The target was a PUA domain-containing protein from Vulcanisaeta.

Target sequence: MDQLTKDIVRGVLSYIYGPGILKKLSGEFRIEVSKTGGLRRIYLGDRLVFTIRASDGRPLPTLEGARLIDKVVVVSRDAAPFVKQGRSVMAKFVVDIRNAVPGDEVAIYSEDGELLGVGRLMLSRDEARSVGRGVAVKLRHHVKGDAERSNQ

Starting minibinder sequence: MLTTEELDKMSLDELFDVAMENGGAPAYYLERILMVIYKKMEEIYEAEGGGASPELSDKIAERLAEVYSKFPKDKDPGIVFKAFRKFLQQ

Computed backbone of the complex, before any changes:
């Protein structure tokens, strides 16, 4: 029974977020269900990696889950501080969009490879490049501002 | 559309093929197919001593991903989880 649930969830996540997630979820992977038996949270070890949106069953990555998915938006180095302050990504800061279409949850990385956040992609690659304005990613979670990089 | 009784007679591979061919079907039929798939998976896992080998487990997860890829984009992944919830409650 537990292995059955794990394989169902791995299948869904592999389809949504790329086949690379399948092996990542074979280890210390567990699933929290609601009182009514609905899937609510997905853990890898003690780390919460996905929550399930109640309205439609869509798995949404947490910051930890963002490291597991193949849907990525790369933003300019200049945008990184704004994302860390909780601001959505404007189209002019988008460097690249990988494996994602509007409506998808995406991991947000800086050009330097630093994970910044996770959110919903609002614009296609073509729209972001050609129009150059508007919100490209509606931010849902972000890493905290980097006091550790400050020498203050 | 096939009844639950007709689906119950199929192998797991045949059930995956039916699901792959019927992604455009009404939600209740997709749900019916998935519930039978889950029942067949449970039978296989019990025969394997309470769980599948890593190789079989990965293969089944890959086949589920393929099945879901055939669902209409507007049906959302919730059908897979909804069917599983019903399976657990029957």

All structures and binding effects described here were computed, not measured.

Round 1 made the binder mutation F84L, and the short version was likely better binding. In the binder's helix 5, both the old phenylalanine and the new leucine rested against the target's helical residues T5 and I8, while binder F81 gained a contact with target G57. Leucine kept the position hydrophobic with less bulk, which may have let the helix settle more comfortably. This variant became the running best.

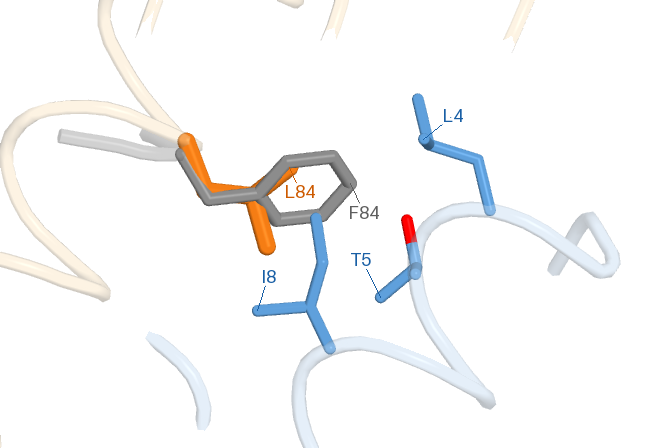
F84L beside target L4, T5 and I8, with the old side chain in gray, the new one in orange and target residues in blue. Here and below, any dashes link polar atoms that lie close in one sampled model; a bond that most other predictions lack is treated as absent in the text.

In round 2, the Y68F mutant was expected to bind more avidly than the running best. Removing the hydroxyl from this helix 4 residue left its ring against target G11, V12 and Y15. Elsewhere, hydrogen bonds appeared from binder D76 to target Y15 and from binder R85 to target T36. A small shift in seating may have helped, but the ring's own contacts did not explain the gain. Y68F was carried forward with F84L.

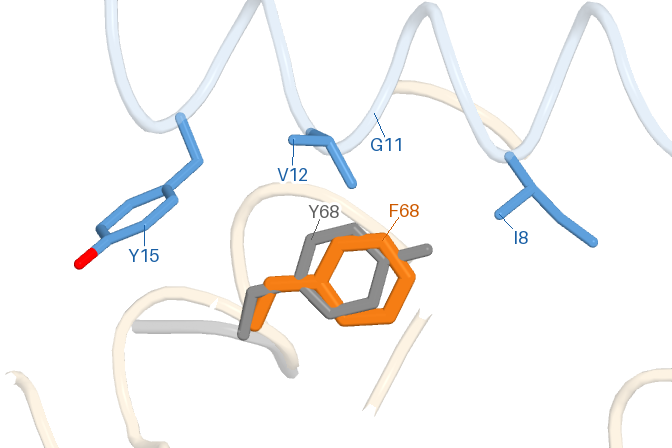
Y68F with target I8, G11, V12 and Y15.

With A65F in round 3, the binder's predicted hold on the target loosened greatly. The helix 4 alanine had fitted against target G11, S14 and Y15, whereas phenylalanine met only S14 and Y15. The backbone hydrogen bond between binder G78 and target D56 disappeared, as did bonds from binder D76 and R85 to the side chains of target Y15 and T36. Glycine lets a neighbouring helix approach closely, so a large ring opposite target G11 probably wedged the surfaces apart. Alanine stayed.

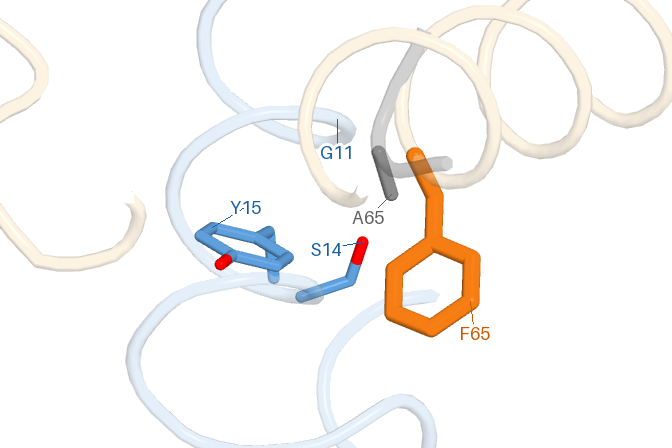
A65F with target G11, S14 and Y15.

In round 4, A52S left modelled binding about the same. This binder loop alanine had hydrogen-bonded to target Q3 through its backbone, while serine only grazed target Q3 and D7. Binder D76 and R85 lost the same bonds as in round 3, suggesting that those losses alone had not caused the earlier drop. The mutation was not kept.

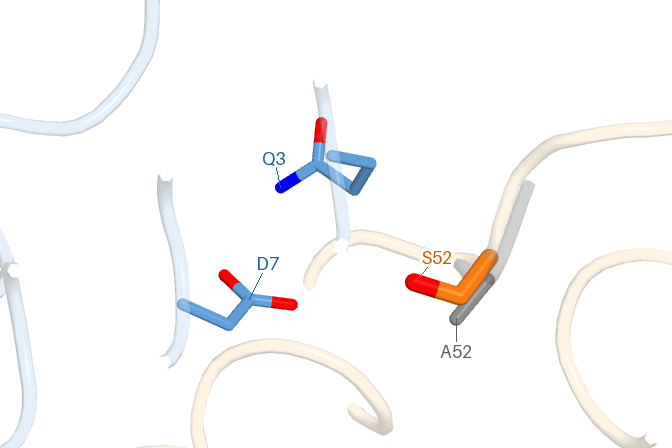
A52S near target Q3 and D7.

Round 5 concerned L88K, and binding was predicted to hold steady. The helix 5 leucine had leaned on target M1, and lysine instead formed a salt bridge with target D2. Among other shifts, binder E42 came close to the like charge of target D2, and binder V80 lost contact with target V12. Gains and losses may have cancelled, and the running best stood.

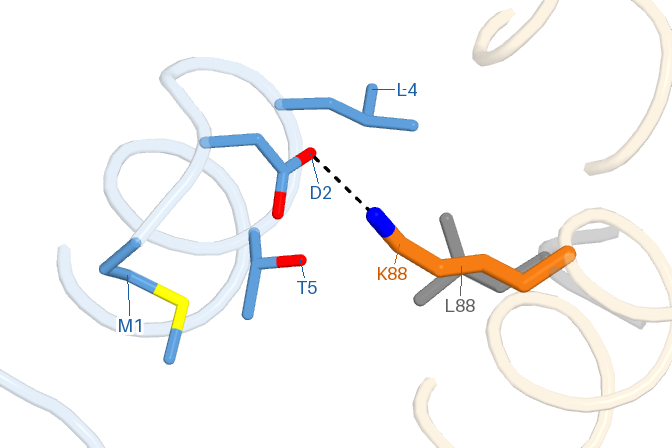
L88K with target M1, D2, L4 and T5.

Variant Q89N, in round 6, showed essentially no change in computed affinity. Glutamine near the end of helix 5 had hydrogen-bonded to the backbone of T36 in a target loop. Asparagine, one methylene shorter, scarcely reached that residue. The bond was probably worth little, as is common where water competes for the same groups. Glutamine was retained.

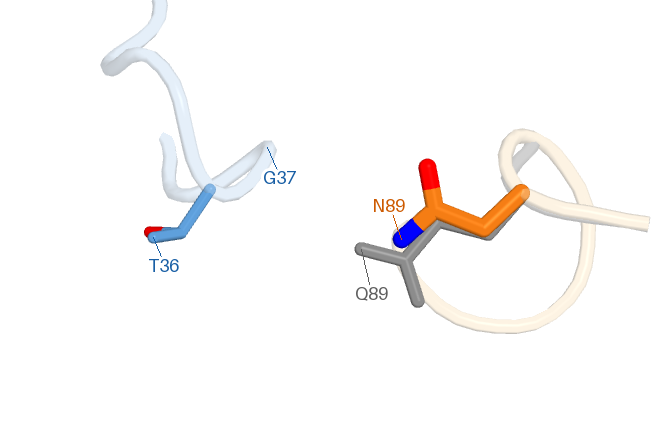
Q89N near target T36 and G37.

For L84F in round 7, the verdict was likely worse binding. The restored phenylalanine touched target L4 and L39 as well as leucine's partners, T5 and I8, but binder R85 lost its hydrogen bonds and packing with target T36. As round 1 had suggested, the ring seemed to fit less well, even though it reached more neighbours. Leucine remained in the running best.

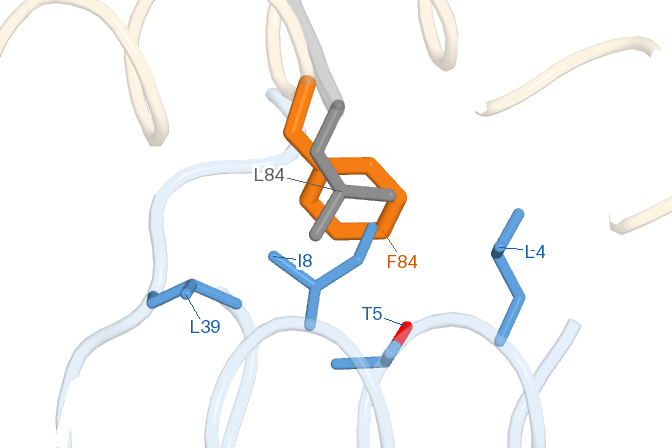
L84F among target L4, T5, I8 and L39.

The G78E mutant of round 8 was expected to bind much as the running best did. This helix 5 position made a backbone-to-backbone hydrogen bond with target D56, which needs no particular side chain and survived the change. Binder R85 again let go of target T36, this time without evident cost, so that loss was unlikely to explain round 7 by itself. Glycine stayed.

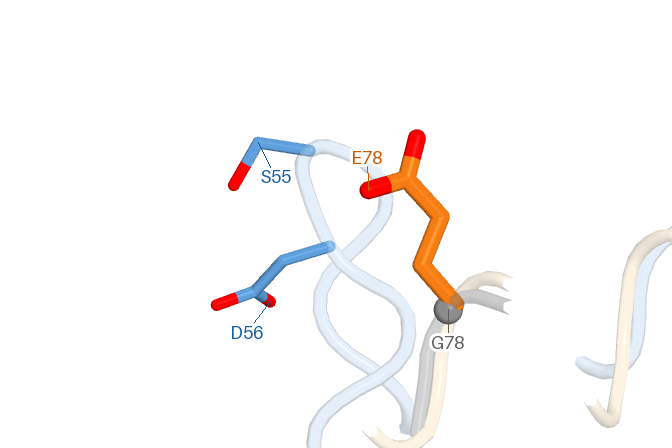
G78E beside target S55 and D56.

With G51N in round 9, the modelled hold on the target was essentially unchanged. Glycine and asparagine alike only brushed target Q3 from a binder loop, so the added amide found no real partner. Binder A65 lost contact with target S14, and binder R85 its hydrogen bonds to target T36, with little apparent effect. The mutation was set aside.

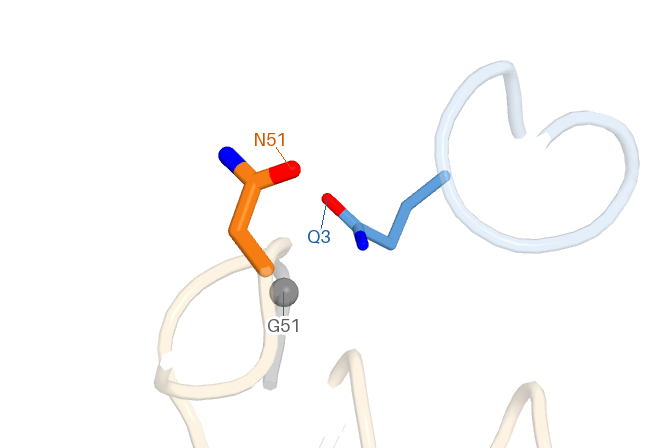
G51N near target Q3.

In round 10, D76M strengthened predicted binding. The helix 5 aspartate had formed a salt bridge with target R58 and had both touched and hydrogen-bonded to target Y15. Methionine gave up the polar interactions and lay across V12, Y15 and I16, a hydrophobic patch on the target helix. Burying a carboxylate means stripping away its water, so a flexible nonpolar chain probably suited this patch better. The gain came despite losses elsewhere, including the hydrogen bond from binder K73 to target Y15. D76M joined F84L and Y68F in the running best.

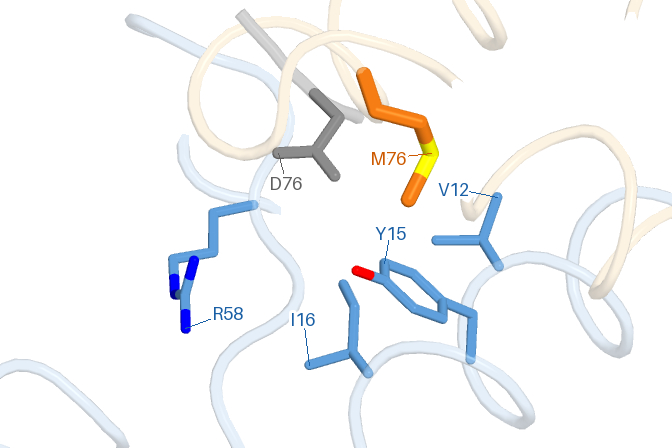
D76M with target V12, Y15, I16 and R58.

Round 11 turned to E42D, and computed binding held. Glutamate in helix 3 had only skimmed target L4, and the shorter aspartate was similarly peripheral to target M1 and L4. With the charge preserved and little contact to lose, the position seemed indifferent to the swap, which was not adopted.

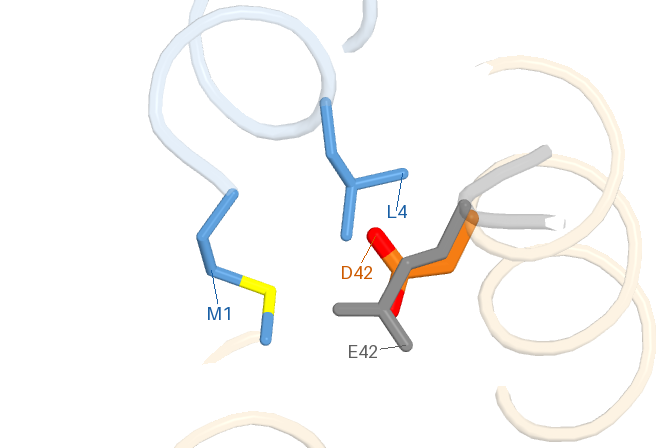
E42D near target M1 and L4.

Variant Y45V, in round 12, gave about the same predicted affinity. The helix 3 tyrosine had covered target Q3 and L4 and hydrogen-bonded to target D7, while valine kept only the Q3 contact. Binder Y38 picked up contact with target L4 and may have compensated, or the tyrosine may simply have contributed little. The running best kept tyrosine.

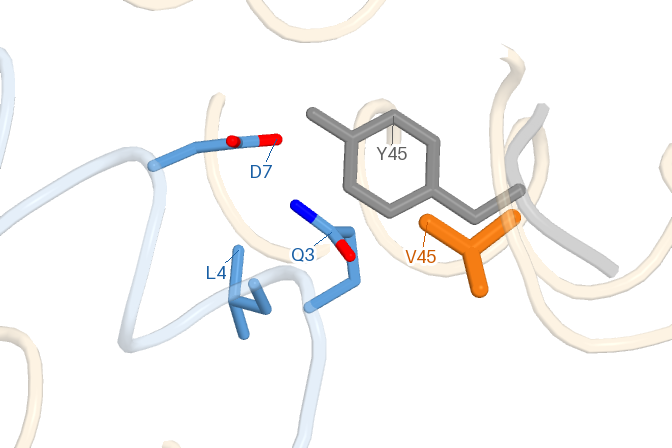
Y45V with target Q3, L4 and D7.

The short version for A61V, in round 13, was likely no change. Alanine in helix 4 had touched target R10, and valine also reached target D7 and L22. However, binder E62 lost contact with target L22, and binder A65 with target G11. The extra bulk appeared to redistribute the packing without improving it, and it was not carried forward.

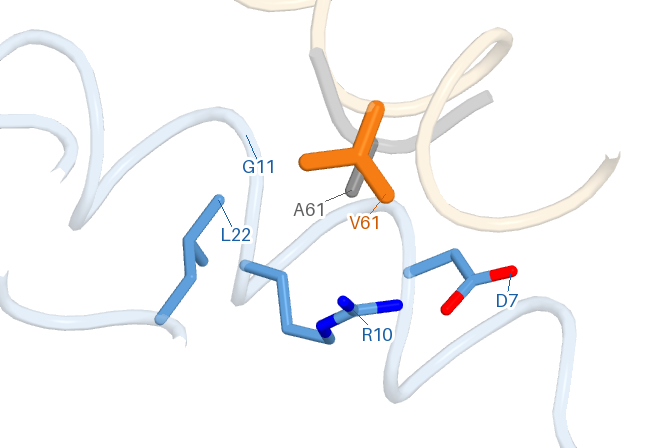
A61V among target D7, R10, G11 and L22.

In round 14, the L88K mutant, now in a design containing M76, was expected to bind about as well as the running best. Here leucine made only glancing contact with target T5, and lysine again paired with target D2. The salt bridge brought no clear benefit in either setting, perhaps because water already satisfied both charges. Leucine stayed.

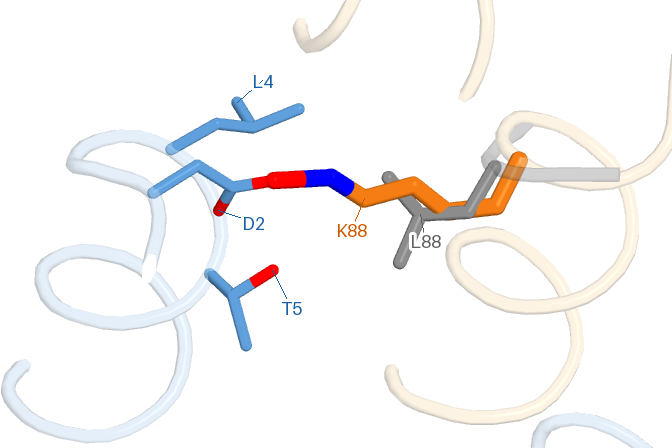
L88K with target D2, L4 and T5.

With F68T in round 15, the binder's predicted grip stayed about the same. Phenylalanine had sat against target G11 and V12, whereas threonine hardly reached target Y15, and binder F87 lost contact with target L4. The contacts did not explain this tolerance. At least with M76 present, a ring at binder position 68 seemed dispensable, so round 2 may have reflected an awkward tyrosine more than a need for phenylalanine. The running best was unchanged.

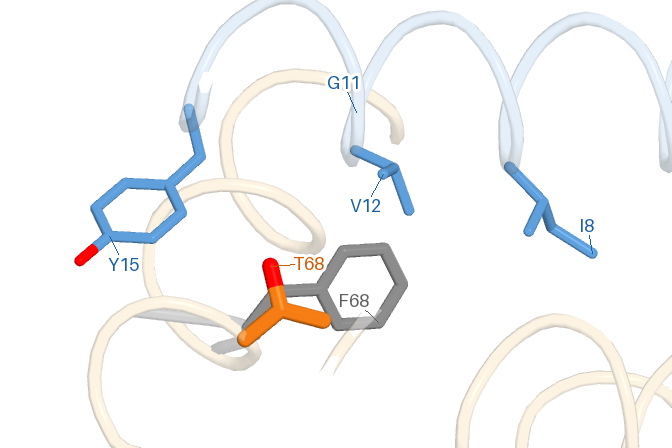
F68T with target I8, G11, V12 and Y15.

In round 16, M41A left computed binding much as it was. The helix 3 methionine had rested on target L4, which alanine could only graze. New contacts from binder A61 to target D7 and from binder F68 to target I8 may have offset the loss. Methionine was retained.

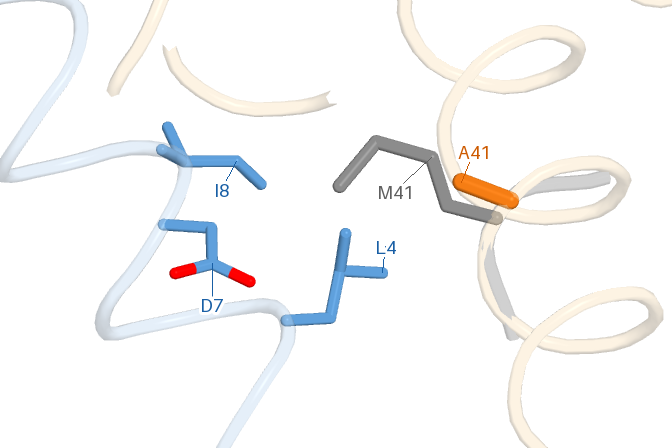
M41A near target L4, D7 and I8.

Round 17 tested Y38W, and binding was predicted to hold. Both aromatic side chains lay against target I8 from helix 3. The larger tryptophan found no additional partner, which probably explained the lack of benefit, and it was not kept.

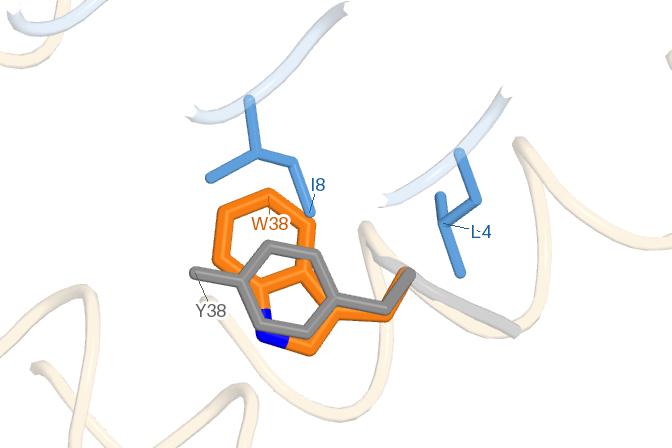
Y38W beside target L4 and I8.

The best design overall was Y68F+D76M+F84L. It was predicted to bind far better than the start, and its interface was modelled with confidence.

Final sequence: MLTTEELDKMSLDELFDVAMENGGAPAYYLERILMVIYKKMEEIYEAEGGGASPELSDKIAERLAEVFSKFPKDKMPGIVFKALRKFLQQ

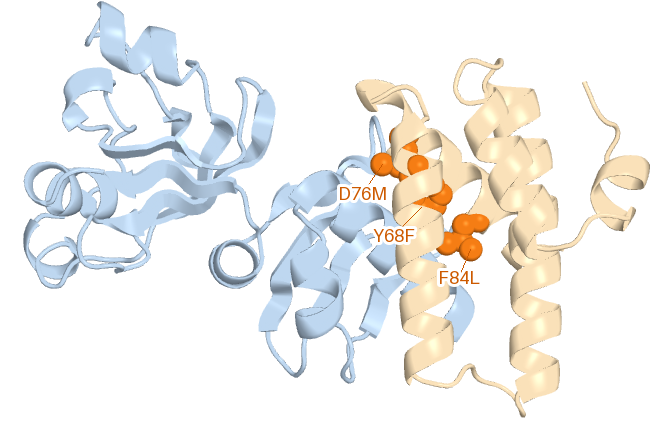
The final complex, with the target in pale blue, the binder in pale orange and the side chains of Y68F+D76M+F84L as orange spheres.

Taken together, the predictions favored a close, mostly nonpolar fit of binder helices 4 and 5 along the target helix bearing T5, I8, G11, V12, Y15 and I16. On the binder, they preferred leucine to phenylalanine at 84, methionine to aspartate at 76, and a small alanine at 65, opposite target G11. At binder position 68, phenylalanine did better than tyrosine, although threonine later served about as well.

In the final model, binder F81 also nestled among target V9, V12, L39, I52 and G57, and binder P77 lay against target G57, R58 and P59. Binder S57 hydrogen-bonded to target Q3, D7 and R10, and binder D58 paired with target R10. These positions were never mutated, so their importance was inferred from structure alone. The backbone bond from binder position 78 to target D56 accepted either glycine or glutamate.

The predictions argued most strongly against a bulky ring at binder position 65, and also against phenylalanine at 84 and a negative charge at 76. They offered little reward for the mutations tried in helix 3, in the loop after it, or at binder positions 61, 88 and 89.